Student: The target is a DUF2508 domain-containing protein from Lactococcus. Its site spans several helical stretches and a loop, and the binder is an antibody Fv.

Target sequence: MSRQEENQKRREYSDRLRQHIASRLNLPECQELRLKIDCLCSRHYAPDSEEARQYIEKAKNYNVKRRLHFIRLYQKRYDELLYKGWEG

Starting design: VH: QITLKESGPTLVKPTQTLTLTCTVSGFSLTKYGVHWIRQPPGKALEWLGVIEYDDDKYYNAAFMSRLTITKDNSKNQVVLTMNNMDPVDTATYYCARDSNPRPVFAYWGQGTLVTVSS VL: DIQMTQSPSSLSASVGDRVTITCKASQDIIIQLAWYQQKPGKAPKLLIYDALTLHTGVPDRFSGSGYGTDFTFTISSLQPEDIATYFCQQGLDKPLTFGQGTKLEIK

This is the structural model for those sequences.
């Protein structure tokens, strides 16, 4: 396989993966997990909903260890939801 | 259209205080944090600090003793003050808006080169 | 502080080549990593965030991957306009930190 053919094959794979993930980003559970992760990362997110306000208030009370624990937990679930049905 | 622009002196003498103003447009300082980031010539970017939407401030510990960030929400201005400048502080200084809630920077000012020299 | 170490520090490649740059975090940053392009005299331009998500308007020849501490940035087919310095940045914890950069040149 030529270098150009290998590069095209990798681009096609990346494009299919990107399209698959994009099709799943609108799922309600994915949106909720994204919000939870974002609030834990920022902790000073300016809320645009009551749900976001509650997550930010809770996140402000976490120590570093607890914050990282929940980020890892939610990110793992988020990835599982995004990749569900992906066959490569 | 979201814009940020740094203004202030381009030449500062050692021991003097640097004051830079970031003037923003197209977004509210009550909804987004603004960060200060500098780049010495030919070197990596260095994060200096942030003033968040709610006036909370965070500073890089390496600069904390001589760094102050303030803002005026009604004037759309964020101000960096850095005391006791030294030639090693010569850098291009940027202000940047985060992508609230993530500290990822899609919007940067053009930067201003500040030279610290006698 | 979370240190970000890029490899290589400089790279010379031909138009059409596949280019790969790596970034290593001193601590687990999960996927909280961004990639920037910077041309001389210009502010950095965001290319990728959350390790693999392409920023709006960025050409699809750019891609990213990684999780935890080891991250990779790839240009699938190098173009002349891709001459720049590339930086990674972690966004998990303050102070935010950047890699030292990889200067990319055309042979």
């Amino acid at each position: 396989m030529s270098r150009q053919e290998e590069n095209q094959k990798r681009r096609e794979y990346s494009d299919r993966l990107r399209q698959h993930i994009a099709s799943r980003l609108n799922l309600p559970e994915c949106q909720e997990l994204r919000l939870k992760i974002d609030c834990l990362c920022s902790r000073h997110y300016a809320p645009d909903s009551e749900e976001a306000r509650q997550y930010i208030e809770k996140a402000k009370n976490y120590n570093v260890k607890r914050r990282l624990h929940f980020i890892r937990l939610y990110q793992k679930r988020y990835d599982e939801l995004l990749y569900k049905g992906w066959e490569g | 259209q979201i814009t940020l622009k740094e203004s202030g002196p381009t030449l500062v003498k050692p021991t003097q205080t640097l004051t830079l103003t970031c003037t923003v447009s197209g977004f509210s300082l009550t909804k987004y944090g603004v960060h200060w980031i500098r780049q010495p010539p030919g070197k990596a970017l260095e994060w200096l600090g942030v003033i968040e939407y709610d006036d909370d401030k965070y500073y890089n510990a390496a600069f904390m003793s001589r760094l102050t960030i303030t803002k005026d929400n009604s004037k759309n201005q964020v101000v960096l003050t850095m005391n006791n400048m030294d030639p090693v502080d010569t850098a291009t200084y940027y202000c940047a808006r985060d992508s609230n809630p993530r500290p990822v920077f899609a919007y940067w000012g053009q930067g201003t080169l500040v030279t610290v020299s006698s | 502080d979370i240190q970000m170490t890029q490899s290589p520090s400089s790279l010379s490649a031909s138009v059409g080549d596949r280019v790969t740059i790596t970034c290593k975090a001193s601590q687990d940053i999960i996927i909280q990593l961004a990639w920037y392009q910077q041309k001389p005299g210009k502010a950095p331009k965001l290319l990728i965030y959350d390790a693999l998500t392409l920023h709006t308007g960025v050409p699809d020849r750019f891609s990213g991957s990684g999780y935890g501490t080891d991250f990779t940035f790839t240009i699938s087919s190098l173009q002349p306009e891709d001459i720049a310095t590339y930086f990674c940045q972690q966004g998990l914890d303050k102070p935010l930190t950047f890699g030292q950069g990889t200067k990319l040149e055309i042979k």

How do they meet?

Tutor: All structures and binding effects here are computed estimates, not measurements. Numbering runs sequentially along each chain. VH covers target Asp38 and the loop at Tyr45 to Pro47, while VL lies against the helical stretch from target Arg67 to Gln75. Each design is compared with the template, the best one so far.

Student: Is VL Leu54Trp expected to keep, gain or lose binding?

Tutor: It is expected to lose binding. This CDR-L2 leucine only grazes target Arg18, and with tryptophan the complex has no reliable pose. The larger ring may fit poorly, but so slight a contact explains little.

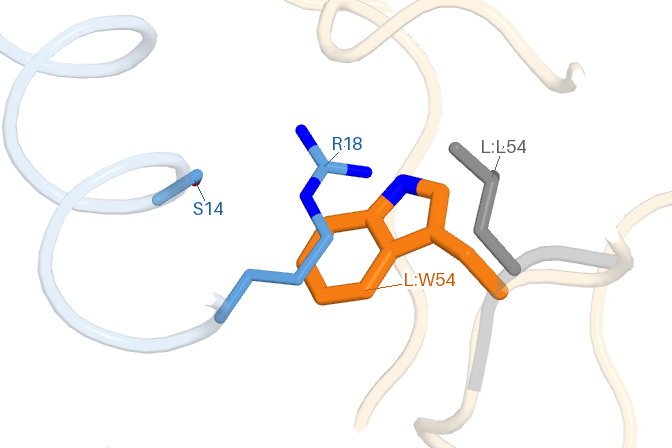
VL Leu54Trp near target Ser14 and Arg18, with the old side chain gray, the new one orange and target residues blue. The close-ups each come from a single predicted structure, whose polar contacts are dashed; the text follows the consensus of the predictions, so the two can differ.

Student: After VH Tyr53Asp, does predicted binding go down?

Tutor: Yes, it goes down. The CDR-H2 tyrosine rests against target Tyr45, Ala46 and Pro47, whereas the aspartate design cannot be placed with confidence. A short, charged side chain is probably a poor substitute for a broad ring on this largely nonpolar patch.

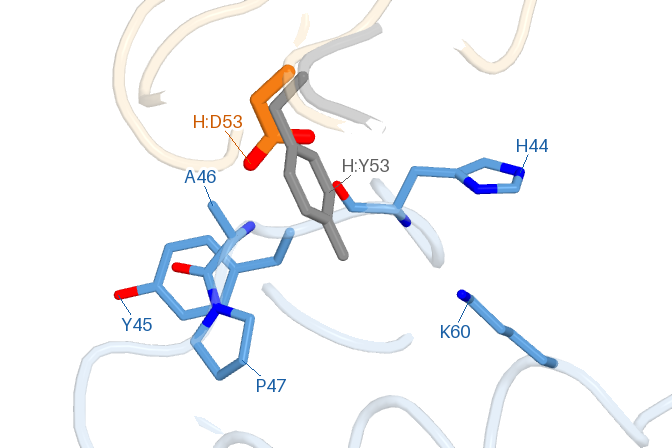
VH Tyr53Asp laid onto the template's pose, beside target Tyr45, Ala46 and Pro47.

Student: Does VH Pro101Ile weaken binding?

Tutor: It is predicted to, yes. This CDR-H3 proline sits against target Asp38 and Tyr45, and isoleucine leaves the docking uncertain. Proline restricts the backbone, so it may hold the loop in a shape that suits the site.

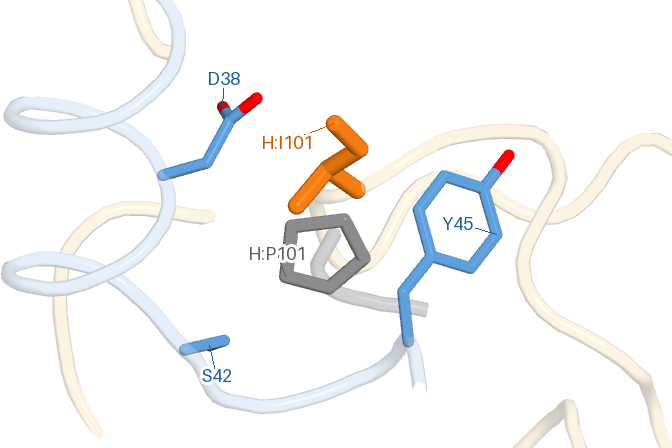
VH Pro101Ile with target Asp38, Ser42 and Tyr45.

Student: VH Tyr53Met + VL Ile31Leu: keep or toss?

Tutor: Toss; modelled binding worsens. The swaps replace the ring lying on the target loop and reshape the CDR-L1 side chain touching target Gln75, and no dependable pose results. Both new residues are hydrophobic, which suggests that shape matters too, but neither swap can be blamed individually.

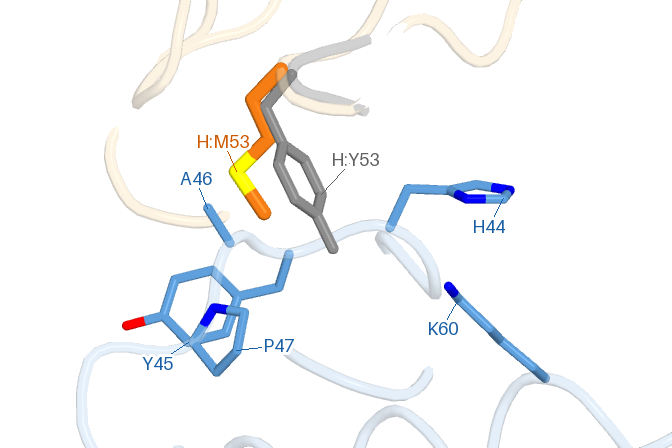
VH Tyr53Met laid onto the template's pose, near target His44 through Pro47.

Student: What is your verdict on VL Ile30Met: a help, a hindrance or neither?

Tutor: A predicted hindrance. In CDR-L1, the isoleucine nestles against target Ile71, Arg72 and Gln75; where methionine would sit is unclear. A compact, branched side chain may fit this helix face better than a long, flexible one.

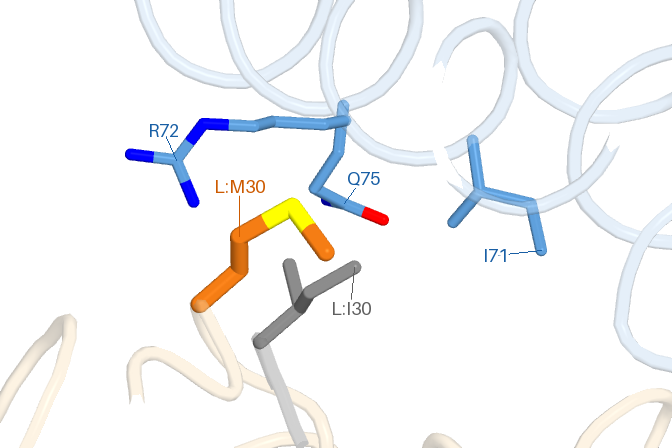
VL Ile30Met with target Ile71, Arg72 and Gln75.

Student: Would VL Ile30Glu be a step backward?

Tutor: Yes, computed binding worsens. Glutamate could in principle pair with target Arg72, but no trustworthy pose supports that. Taken with methionine, the result suggests that this position depends on isoleucine's particular nonpolar shape.

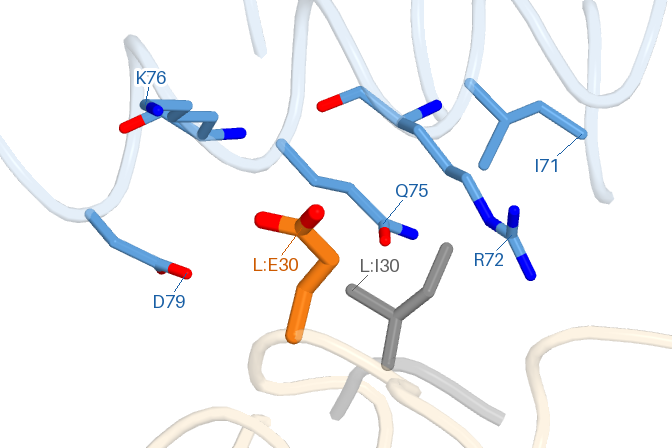
VL Ile30Glu with target Ile71, Arg72, Gln75, Lys76 and Asp79.

Student: Should I expect VH Asp54Tyr to keep, gain or lose binding?

Tutor: Expect it to lose binding. This CDR-H2 aspartate has no stable contact with the target, and the tyrosine design has no convincing placement, so the contacts do not explain the loss. The starting design is still the template.

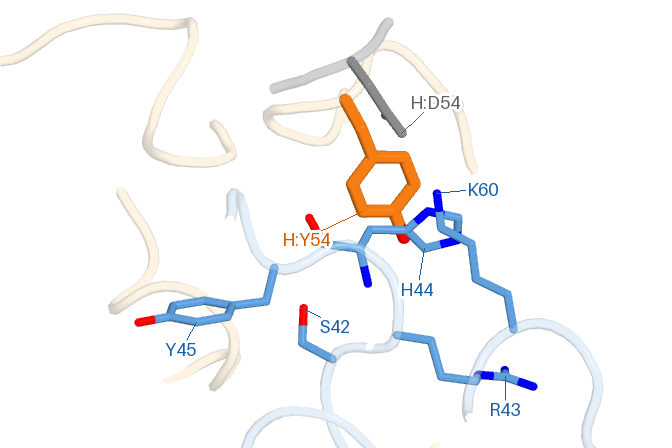
VH Asp54Tyr laid onto the template's pose, near target Ser42 through Tyr45 and Lys60.

Student: Does binding go down after VH Asn100Gly?

Tutor: No, it is predicted to go up. The CDR-H3 asparagine leans on target Tyr45, while glycine instead makes a backbone hydrogen bond to target Ser42. With no side chain and more freedom to bend, glycine plausibly lets the main chain approach the target loop. This design becomes the template.

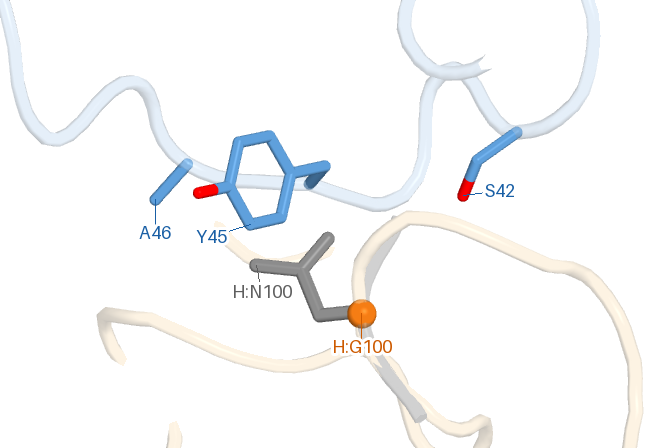
VH Asn100Gly with target Ser42, Tyr45 and Ala46.

Student: Does VL Gln32Phe + VL Leu52Gly weaken binding?

Tutor: No, it strengthens predicted binding. In CDR-L1, glutamine touches target Cys41, while phenylalanine also reaches target Ile37 and Ile71, a hydrophobic patch well suited to an aromatic ring. In CDR-L2, leucine only brushes target Tyr83, and glycine makes no lasting contact. Elsewhere, VH His35 and Val50 lose their packing against target His44.

The ring is a plausible source of the gain, but neither swap appears alone, so the credit stays with the pair. Both enter the template.

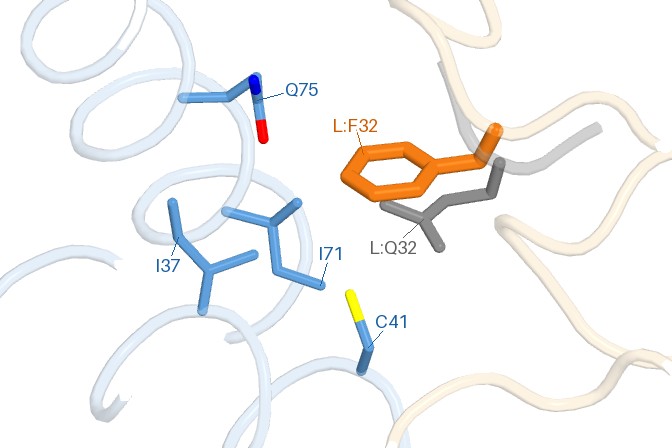
VL Gln32Phe with target Ile37, Cys41, Ile71 and Gln75.

Student: Keep or toss VH Asp56Lys + VH Pro101Ile?

Tutor: Toss; computed binding worsens. VH position 56 makes no stable target contact with either charge. At VH position 101, isoleucine retains proline's contact with target Asp38 but loses Tyr45. That fits the earlier result for Pro101Ile alone, although the lysine may contribute.

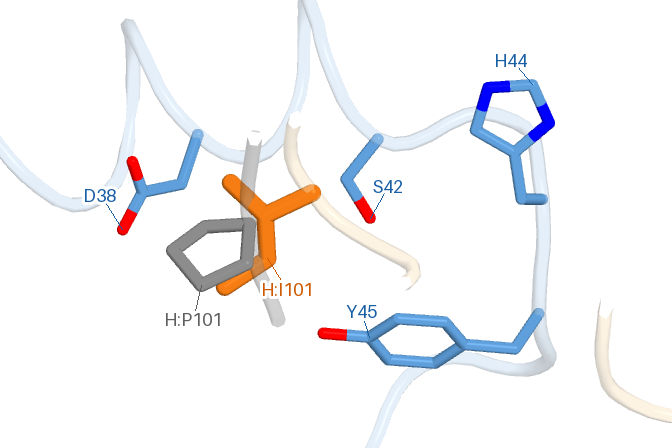
VH Pro101Ile with target Asp38, Ser42, His44 and Tyr45.

Student: Is VH Glu52Val + VH Tyr53Asp a help, a hindrance or neither?

Tutor: A large hindrance, by prediction. In the template, the glutamate touches target His44 and the tyrosine spreads across target Arg43 to Ala46. With both replaced, no reliable pose remains. Losing the ring probably hurts, as it seems to in the earlier designs, but valine's share cannot be separated out.

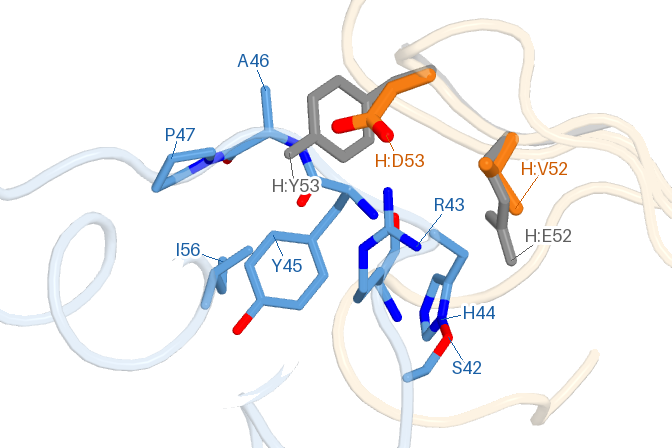
VH Glu52Val + VH Tyr53Asp laid onto the template's pose, beside target Ser42 through Pro47.

Student: Would VL Leu92Val be a step backward?

Tutor: No, in predicted binding it is more like standing still. The CDR-L3 leucine lies against target Leu68 and Ile71. The shorter valine gives up that packing and shows a backbone hydrogen bond to target Arg67, perhaps an even trade. The template keeps leucine.

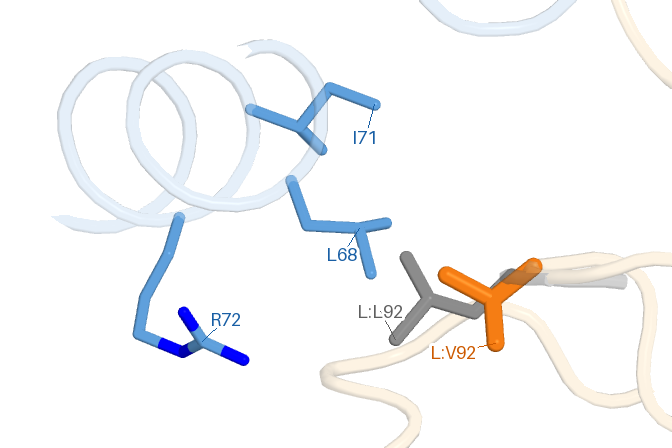
VL Leu92Val with target Leu68, Ile71 and Arg72.

Student: Is VH Glu52Ala expected to keep, gain or lose binding?

Tutor: It is expected to gain binding. Alanine touches target His44 just as glutamate does, but other residues now engage that histidine: VH Val50 packs against it again, VH Tyr53 forms a backbone-to-backbone hydrogen bond with it, and VL Lys94 also hydrogen-bonds to it. Trimming a long, charged side chain seems to let the histidine settle in. The swap joins the template.

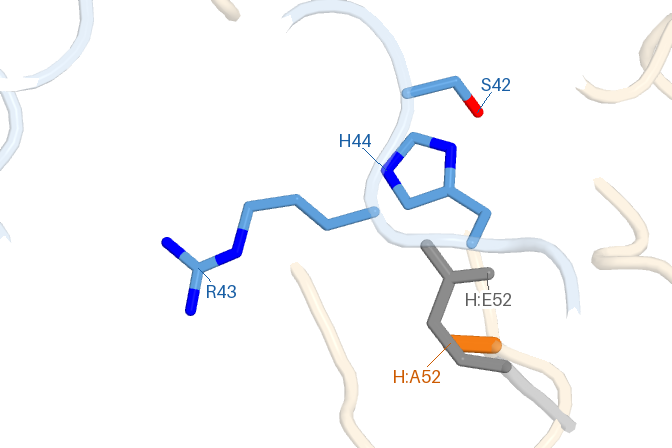
VH Glu52Ala with target Ser42, Arg43 and His44.

Student: After VH Lys31Leu + VH Arg102Ser, does binding go down?

Tutor: Yes, modelled binding falls. In CDR-H1, leucine preserves lysine's main-chain hydrogen bond with target Ala46. In CDR-H3, arginine forms a salt bridge with target Asp38 and touches Cys41, whereas serine holds no steady contact. Also lost are the backbone hydrogen bonds from VH Gly100 to target Ser42 and from VL Leu92 to target Arg67, along with VL Phe32's packing on target Ile37. VL Lys94 gains a hydrogen bond to target Ser42.

The arginine is probably worth its closeness to the positive target Arg34, though the paired swaps leave that unproven.

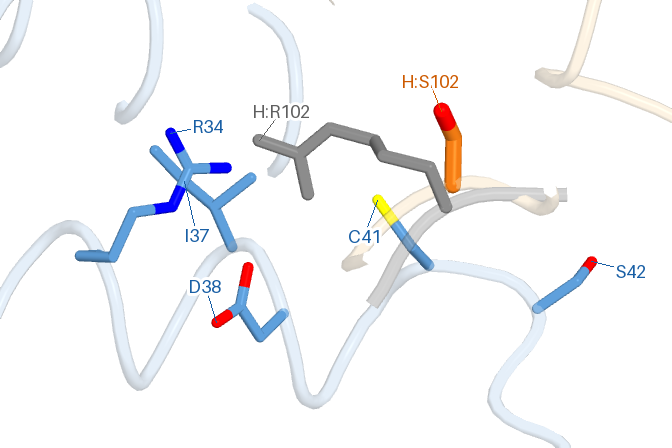
VH Arg102Ser with target Arg34, Ile37, Asp38, Cys41 and Ser42.

Student: Does VH Val50Asn weaken binding?

Tutor: Yes, according to the prediction. This CDR-H2 position trades packing against target His44 for a hydrogen bond to it. Meanwhile, that histidine loses its hydrogen bond with VH Asp98 and its packing with VL Lys94, and VL Ser76 loses a backbone hydrogen bond to target Asn7. A salt bridge appears between VH Asp54 and target Lys60, apparently without compensating. Asparagine may disturb the histidine's existing partners, and the template keeps valine.

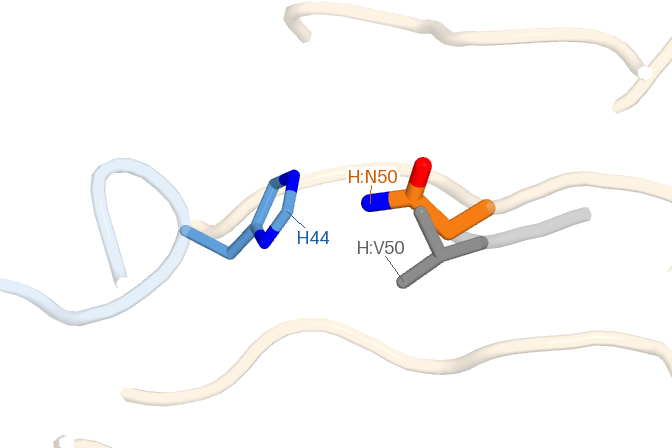
VH Val50Asn with target His44.

Student: Which design comes out best overall?

Tutor: The one carrying VH Glu52Ala + VH Asn100Gly + VL Gln32Phe + VL Leu52Gly. It is predicted to bind far better than the start, and its interface is modelled with confidence.

Final design: VH: QITLKESGPTLVKPTQTLTLTCTVSGFSLTKYGVHWIRQPPGKALEWLGVIAYDDDKYYNAAFMSRLTITKDNSKNQVVLTMNNMDPVDTATYYCARDSGPRPVFAYWGQGTLVTVSS VL: DIQMTQSPSSLSASVGDRVTITCKASQDIIIFLAWYQQKPGKAPKLLIYDAGTLHTGVPDRFSGSGYGTDFTFTISSLQPEDIATYFCQQGLDKPLTFGQGTKLEIK

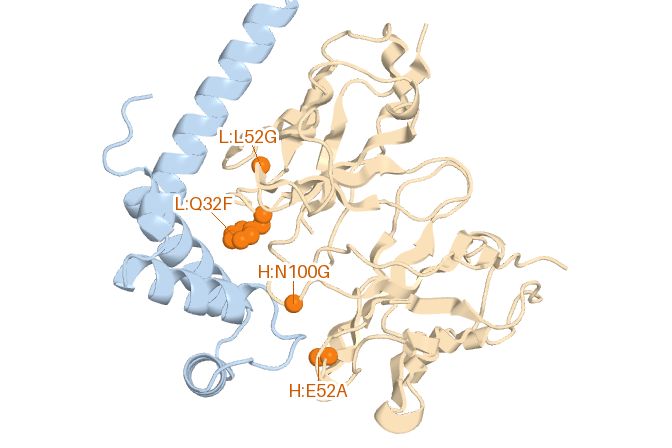
The final complex, with the target pale blue, the binder pale orange and side chains that differ from the start as orange spheres.

Student: What does this target want from a binder?

Tutor: At the target loop, the predictions favor small residues that allow a close approach: glycine at VH position 100 for the backbone bond to target Ser42, and alanine at VH position 52 beside target His44. Around that histidine they favor nonpolar VH Val50, with hydrogen bonds from VH Asp98 and VL Lys94, and the aromatic VH Tyr53 lying along the loop.

On the helices, they favor rigid VH Pro101 at target Asp38 and branched, nonpolar VL Ile30 against target Ile71, Arg72 and Gln75. Evidence from paired swaps also supports positive VH Arg102 at target Asp38, and aromatic VL Phe32, accompanied by VL Gly52, with its ring on target Ile37, Cys41 and Ile71. VL position 92 accepts leucine or valine.

They argue against removing the VH Tyr53 ring, putting a flexible or charged residue at VL position 30, or adding large rings at position 54 of either chain. They also discourage asparagine at VH position 50, where a new hydrogen bond comes at the cost of established contacts.